Biochemist: The target is a bacterial TIR domain-containing protein.

Its sequence is: MNNTHRTKKICISFDFHNDSRYRYLLTALKENESSLIDFEDLTPGEINSSDVGRVKASLSQKIGDSTHLLVIVGEHANELHSDYLLIGDRNWQWWEINKAKSLGKKLIAVKINSTNLSPDPLLNSGTSWAMSFTVDKILKGINE

The starting minibinder is: DEERRERFEREQKEMPKLFGKFMEKLIAKHGPETFRSMDFSQNPEFQAFLDLSVDQLEEYLAQ

Structure prediction before any mutation:
């Protein structure tokens, strides 16, 4: 097979405990919309705080292997994580955004509600925005 | 405890499949244009769907 197009490998950053159902929608959308999109979940909430270094190594590898980071911006995107000192950022989503920026990855942000406050690292960073959780807006953001 | 962990793992495995079936029902009901323009956070069918367990979702989707 001679395919010159690269598959978009999109890591999904989301609040695992509060926004997983919206992540499940994105997985289902892949089945209906494009064979060229491959989603990879970031799931730091299952790793205890004593393994922060292992969590960071795993997340860095997943983001490094990706082309895009898609950030689901829910109501909890700016909540201070109890382990913020060990993480070195406000929470895992903030850390993931900053890591993606340091690795030169394209940012996409999808607001569940247009009034949700965005993590600051998404601002002035070339982010493509979907201001509601809407298939057409998400696909437009992915393709920009 | 073990039951809770097993239920959690089953949900992670099964939920994407169930959400795919739910999307198919929405597309069939509303048509593809309406589906693609729908704001899911404001959709009452989706909001009701969010609160269901795996078993409840399977029952809902079997109708």
């Amino acid at each position: 097979m001679n395919n010159t197009h690269r598959t978009k490998k999109i890591c999904i950053s989301f609040d695992f405990h509060n926004d997983s159902r919206y992540r499940y929608l994105l997985t289902a959308l892949k089945e209906n919309e494009s064979s060229l999109i491959d989603f990879e979940d970031l799931t730091p909430g299952e790793i205890n705080s004593s393994d922060v270094g292992r969590v960071k190594a795993s997340l860095s590898q997943k983001i490094g292997d990706s082309t895009h980071l898609l950030v689901i911006v829910g109501e909890h995107a700016n909540e201070l994580h109890s382990d913020y000192l060990l993480i070195g950022d406000r929470n895992w989503q903030w850390w993931e955004i900053n890591k993606a920026k340091s690795l030169g990855k394209k940012l996409i942000a999808v607001k569940i509600n247009s009034t949700n406050l965005s993590p600051d690292p998404l601002l002035n960073s070339g982010t493509s925005w979907a201001m509601s959780f809407t298939v057409d807006k998400i696909l437009k953001g992915i393709n920009e | 405890d073990e039951e809770r962990r097993e239920r959690f793992e089953r949900e992670q495995k099964e939920m994407p499949k169930l959400f795919g079936k739910f999307m198919e029902k929405l597309i069939a009901k509303h048509g593809p244009e309406t589906f693609r323009s729908m704001d899911f956070s404001q959709n009452p069918e989706f909001q009701a769907f969010l609160d269901l367990s795996v078993d409840q979702l399977e029952e809902y989707l079997a109708q």

Structural biologist: Nothing here is measured; the structures and outcomes are all computed predictions.

Biochemist: What happens in the first round, with the binder mutation F40Y?

Structural biologist: F40 sits in a binder loop, against target L25 and F133, with a backbone hydrogen bond to F133. Tyrosine ranks worse. It keeps those contacts and adds target V135, so its hydroxyl may be unwelcome on this nonpolar patch. The starting design remains the template, the running best on which mutations are made.

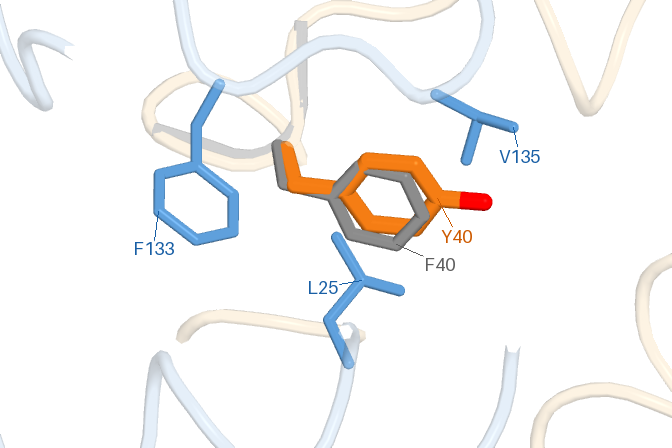
F40Y is shown with the old side chain in gray, the new in orange, and target L25, F133 and V135 in blue. Each close-up shows one of several predicted models, with close polar atoms joined by dashes; the discussion ignores those that don't recur across predictions.

Biochemist: What about R36Y, in the second helix?

Structural biologist: The arginine forms salt bridges with target E33 and D136, touches V135 and bonds backbone to backbone with D136. The mutation is predicted to be harmless, but ties are not carried forward. Tyrosine keeps the backbone bond, hydrogen-bonds to E33 and reaches target L139, perhaps offsetting the lost salt bridges.

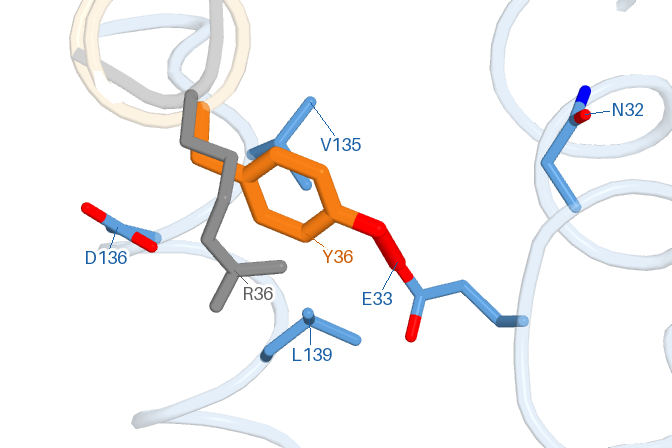
R36Y appears beside target E33, V135, D136 and L139.

Biochemist: And M23D, in the first helix?

Structural biologist: The methionine rests on target L25, A28 and L29. The design ranks about the same. Aspartate trades that packing for a hydrogen bond to target N32, which may compensate.

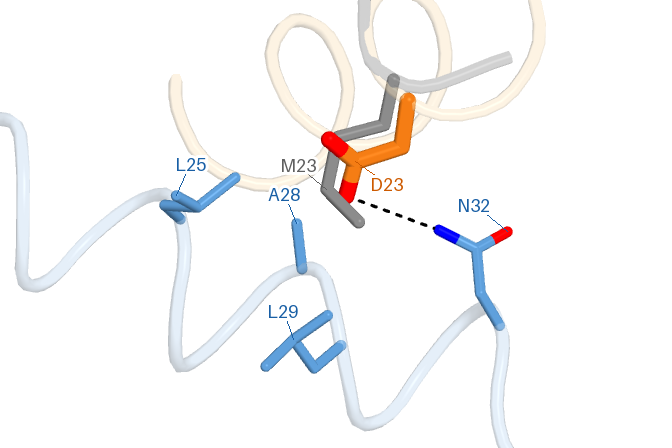
M23D is drawn with target L25, A28, L29 and N32.

Biochemist: How does R36L fare?

Structural biologist: It again replaces the arginine that pairs with target E33 and D136, and predicted affinity holds steady. Leucine keeps the target V135 contact and the D136 backbone bond, suggesting that the salt bridges are dispensable.

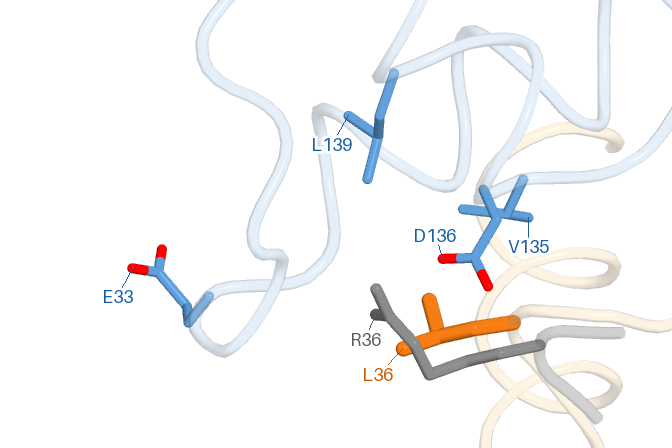
Target E33, V135, D136 and L139 accompany R36L.

Biochemist: What comes of F19W + F46W + L52E?

Structural biologist: Binder F19, in the first helix, touches target R21, Y24 and L25; F46, in the third, touches target Y22 and L25; and the loop backbone at L52 bonds to R21. Predicted binding is weaker. W19 adds target A28, but W46 loses Y22 and E52 makes no lasting contact. The larger rings may fit poorly, though no mutation can be blamed alone.

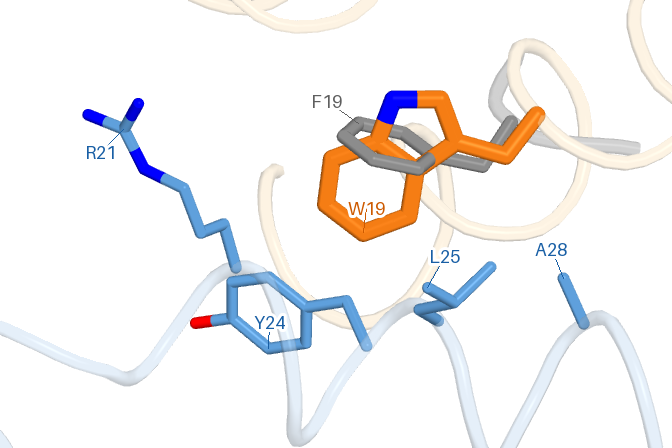
F19W is shown with target R21, Y24, L25 and A28.

Biochemist: And P16R + M38Y + Q42M?

Structural biologist: Binder P16, in the first helix, lies against target Y24 and T27. In the loop, M38 grazes target F133 to V135, and Q42 grazes target N113. The combination ranks worse. The loop replacements stay peripheral, while R16 loses Y24 and binder Q12 loses its bond to target R23; those losses may contribute.

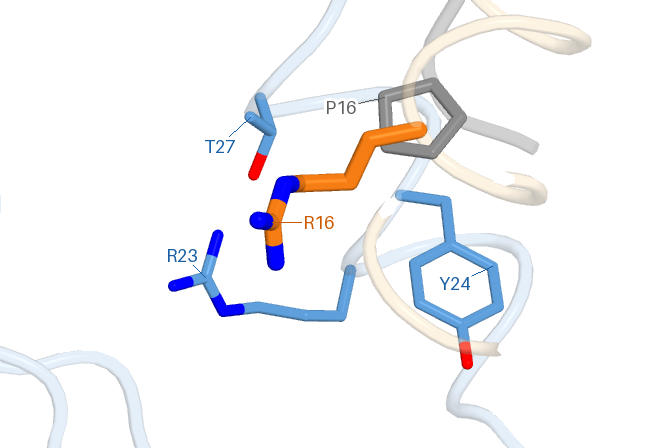
P16R appears with target R23, Y24 and T27.

Biochemist: What does R36Q + F40R + Q42E do?

Structural biologist: It replaces the partner of target E33 and D136, the ring on target L25 and F133, and the glutamine near target N113. Predicted affinity falls sharply. The backbone bonds survive, but the salt bridges go, R40 trades L25 for target Y22, and E42 has no stable partner. Placing a charge on the nonpolar patch is a plausible cause, though it is not isolated.

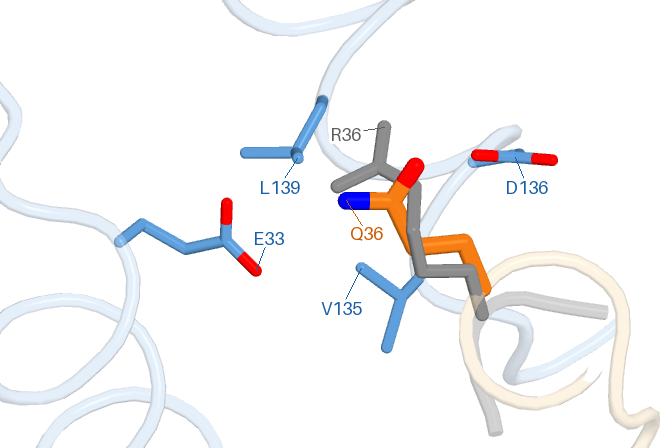
R36Q is drawn beside target E33, V135, D136 and L139.

Biochemist: How about Q12G + F40Y + Q47S?

Structural biologist: Besides the ring on target L25 and F133, this changes first-helix Q12, which hydrogen-bonds to target R23 and Y24, and third-helix Q47, which bonds to target Y22. It ranks far worse. The glutamines' bonds vanish and Y40 leaves L25. Glycine may also loosen the helix.

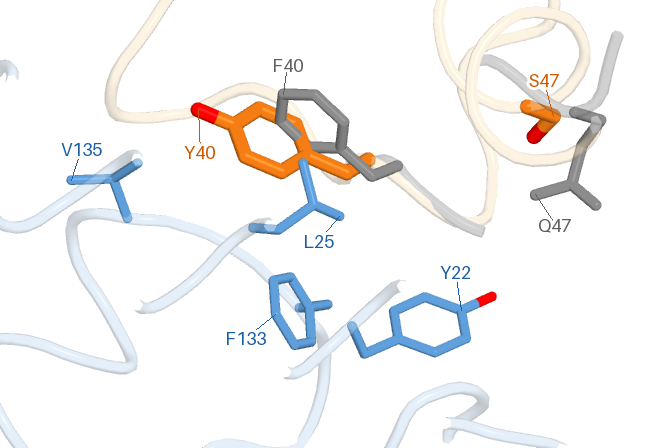
F40Y and Q47S appear with target Y22, L25, F133 and V135.

Biochemist: And M38Q + F40Y + F46Y?

Structural biologist: The methionine skims target F133 to V135, while both phenylalanines lean on target L25. The set is predicted to be harmful. Q38 stays marginal and Y46 gains a bond to the target R21 backbone, but the binder's first helix loses contacts. Since F40Y ranks worse alone, it may contribute here.

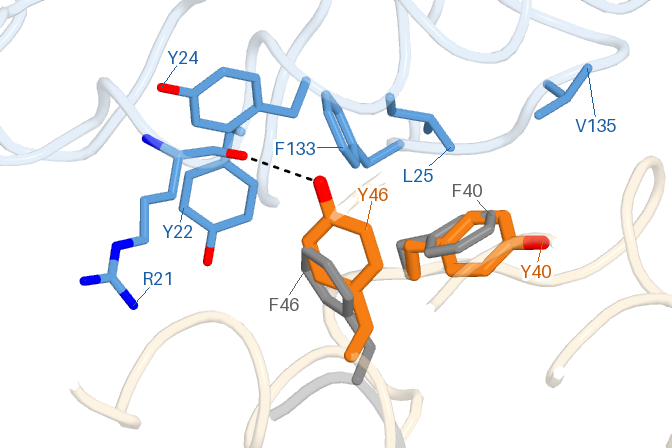
F46Y and F40Y are shown with target R21, Y22, L25 and F133.

Biochemist: What happens with L52I?

Structural biologist: This loop leucine bonds to target R21 through its backbone. The ranking hardly moves. Isoleucine holds no persistent contact, so that bond seems to matter little.

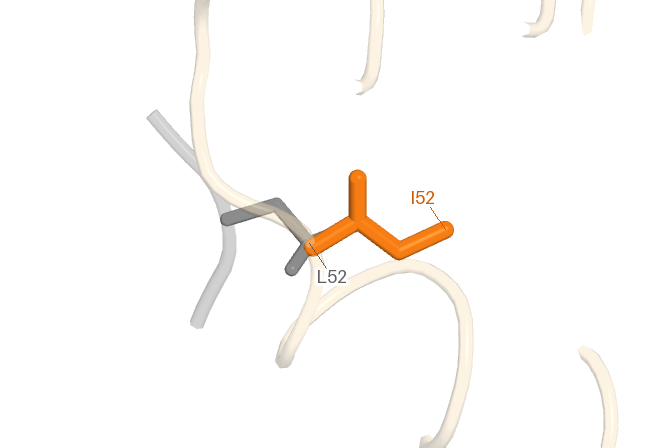
L52I is shown with no target residue near enough to draw.

Biochemist: And P16Y?

Structural biologist: The proline meets target Y24 and T27. Replacing it is predicted to be harmless. Tyrosine covers the same residues, suggesting room for a larger side chain, although binder Q47 and L52 lose their hydrogen bonds.

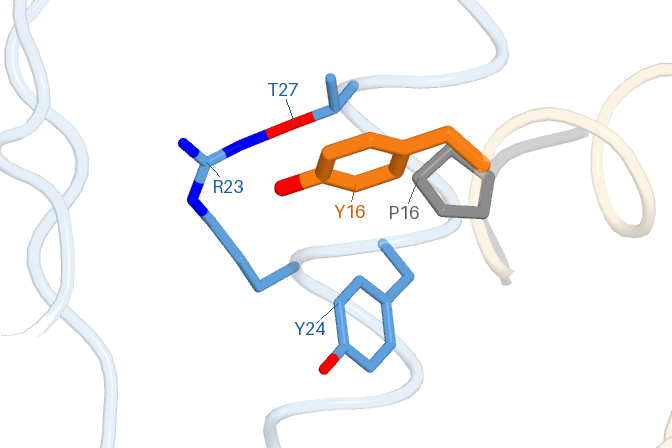
Target R23, Y24 and T27 are drawn around P16Y.

Biochemist: What about F19W + D39L + F40L?

Structural biologist: The phenylalanines together cover target R21, Y24, L25 and F133, while binder loop residue D39 brushes target I112 and S132 to T134. This ranks far worse. The binder cannot be placed reliably, so there are no new contacts to interpret. Altering both rings around L25 may remove too much of the fit.

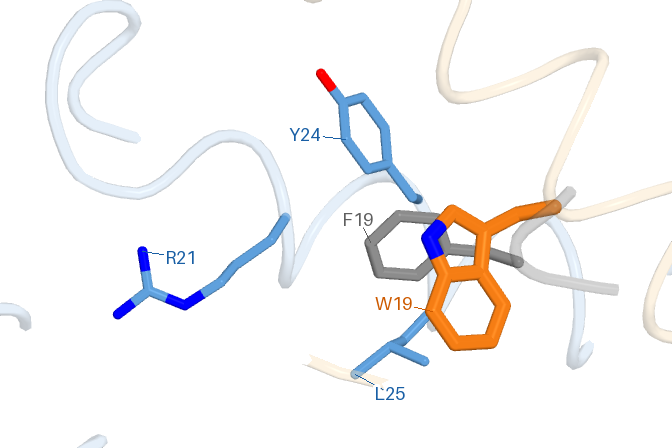
F19W is drawn with target R21, Y24 and L25.

Biochemist: How does G20I do?

Structural biologist: This first-helix glycine only just reaches target A28. Predicted binding is essentially unchanged. Isoleucine settles against target A28 and E31, but binder Q12 and F35 lose contacts, possibly cancelling any gain.

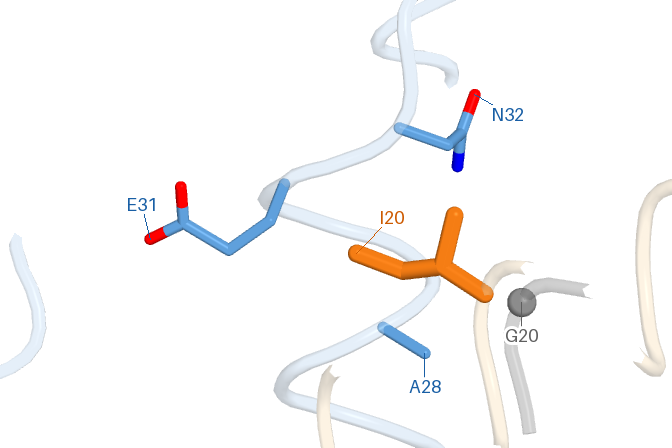
G20I appears beside target A28, E31 and N32.

Biochemist: And L50Q?

Structural biologist: This third-helix leucine lies against target R21 and bonds to it through the backbone. Predicted affinity rises, and L50Q enters the template. Glutamine keeps the same interactions, while binder Q12 loses its bond to target R23, so the contacts do not explain the gain.

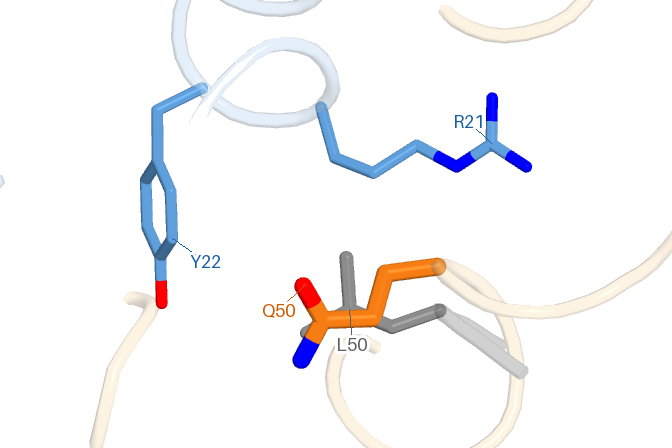
L50Q is shown with target R21 and Y22.

Biochemist: What comes of R5L + Q12R + E24P?

Structural biologist: All lie in the binder's first helix: R5 has no regular partner, Q12 touches and hydrogen-bonds to target Y24, and E24 grazes target N32. The design ranks worse than the new template. R12 forms a salt bridge with target E46, while L5 and P24 add nothing. Proline may strain the helix, though its effect is not separated out.

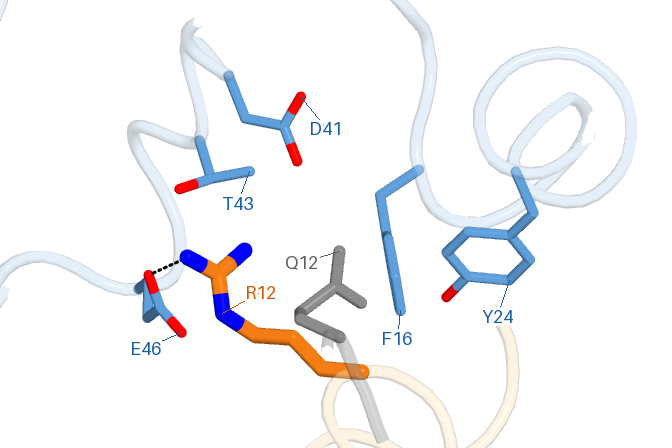
Q12R is drawn with target F16, Y24 and E46.

Biochemist: And Q12R + D39E + F46V?

Structural biologist: The glutamine bonds to target Y24, the aspartate skims the target loop around S132, and the phenylalanine rests on target Y22 and L25. Predicted binding is stronger, and all three mutations join the template. R12 lies against Y24, E39 reaches S132, V46 loses the ring's contacts, and binder E24 gains hydrogen bonds to target S34. Glutamate's longer reach or a resettling of the binder may help, but the credit cannot be divided.

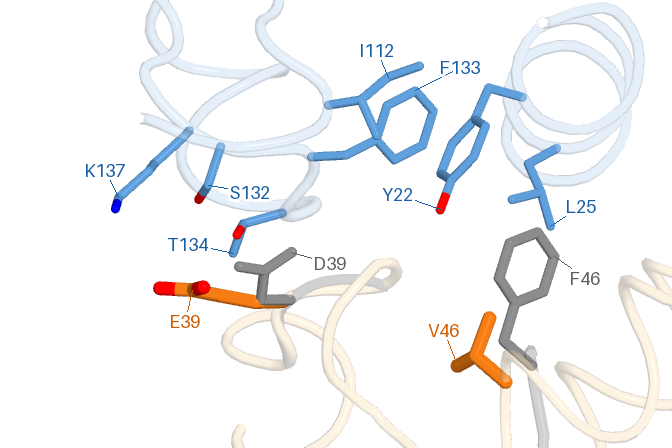
D39E and F46V appear with target Y22, L25, S132 and F133.

Biochemist: What does R5K do?

Structural biologist: In this template, the arginine touches target N48. The swap is predicted to be harmless, and is not kept. Lysine scarcely reaches N48, suggesting that this contact counts for little.

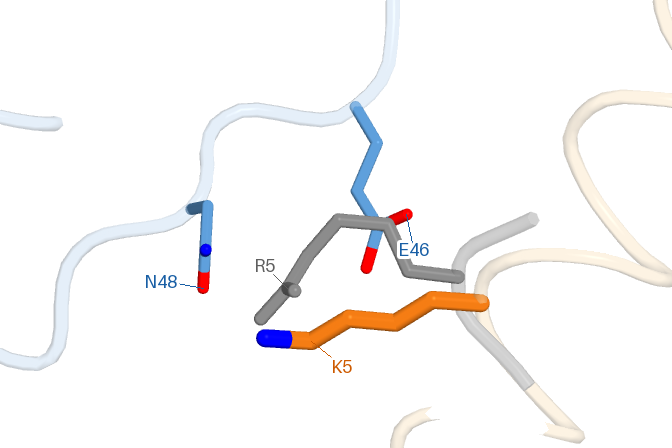
R5K is shown near target E46 and N48.

Biochemist: How about G20R?

Structural biologist: The glycine now brushes target A28 and N32. Predicted affinity falls steeply. Arginine meets target E31, while binder R5 and R12 lose their hold on target N48 and Y24. Since isoleucine is tolerated on the earlier template, length or charge may be displacing the helix.

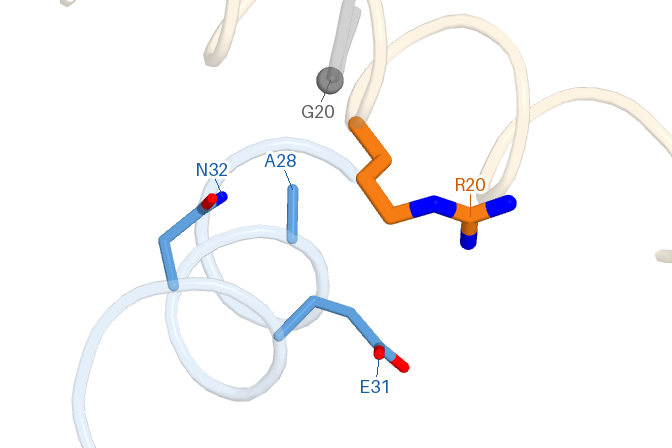
G20R is drawn beside target A28, E31 and N32.

Biochemist: And M23K?

Structural biologist: The methionine still sits on target L25, A28 and L29. Predicted binding is much weaker. Lysine exchanges that packing for a bond to the A28 backbone, and binder R5, R12 and E24 lose contacts. Aspartate also gives up the packing without penalty, so lysine's positive charge, its length or the changed template may make the difference.

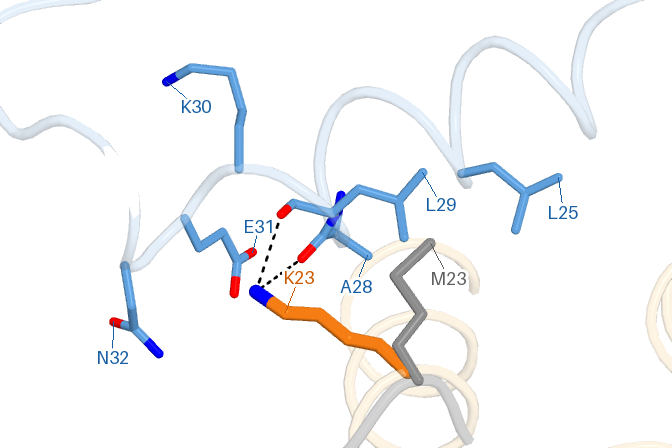
M23K appears with target L25, A28, L29 and N32.

Biochemist: Which design is best overall?

Structural biologist: The one carrying Q12R + D39E + F46V + L50Q. It ranks far better than the start, and its interface is predicted with confidence.

Its sequence is: DEERRERFERERKEMPKLFGKFMEKLIAKHGPETFRSMEFSQNPEVQAFQDLSVDQLEEYLAQ

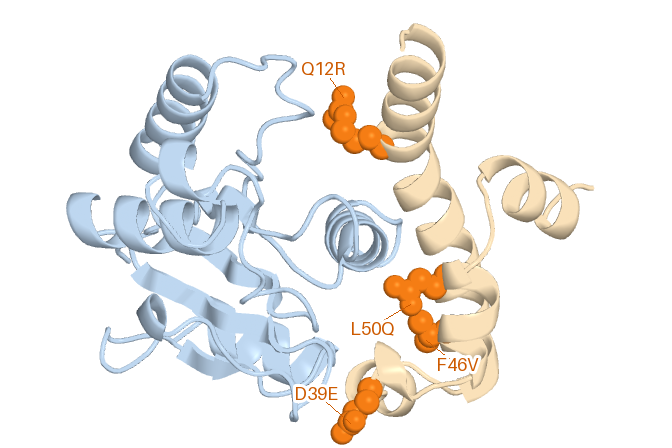
The whole complex shows the target in pale blue and the binder in pale orange, with the mutated side chains as orange spheres.

Biochemist: So what does this target want from a binder?

Structural biologist: The predictions favor nonpolar cover over the target helix from R21 to L29, supplied by binder M15, P16, F19, M23 and F35, with F8 resting on target F16. Binder position 40 does best as phenylalanine, spanning target L25 and F133. Backbone bonds from binder 36 and 40 to target D136 and F133 persist through several substitutions, and position 36 accepts arginine, tyrosine or leucine.

Around that core, the predictions favor glutamine at binder 50, against target R21, and the combination of R12, E39 and V46. Polar binder residues E24, S41 and Q47 add hydrogen bonds. They disfavor tyrosine at binder 40, along with every tried combination that replaces that phenylalanine, and long, positively charged side chains at 20 and 23. Tryptophan at 19 and proline at 24 are also suspect, though they appear only alongside other mutations.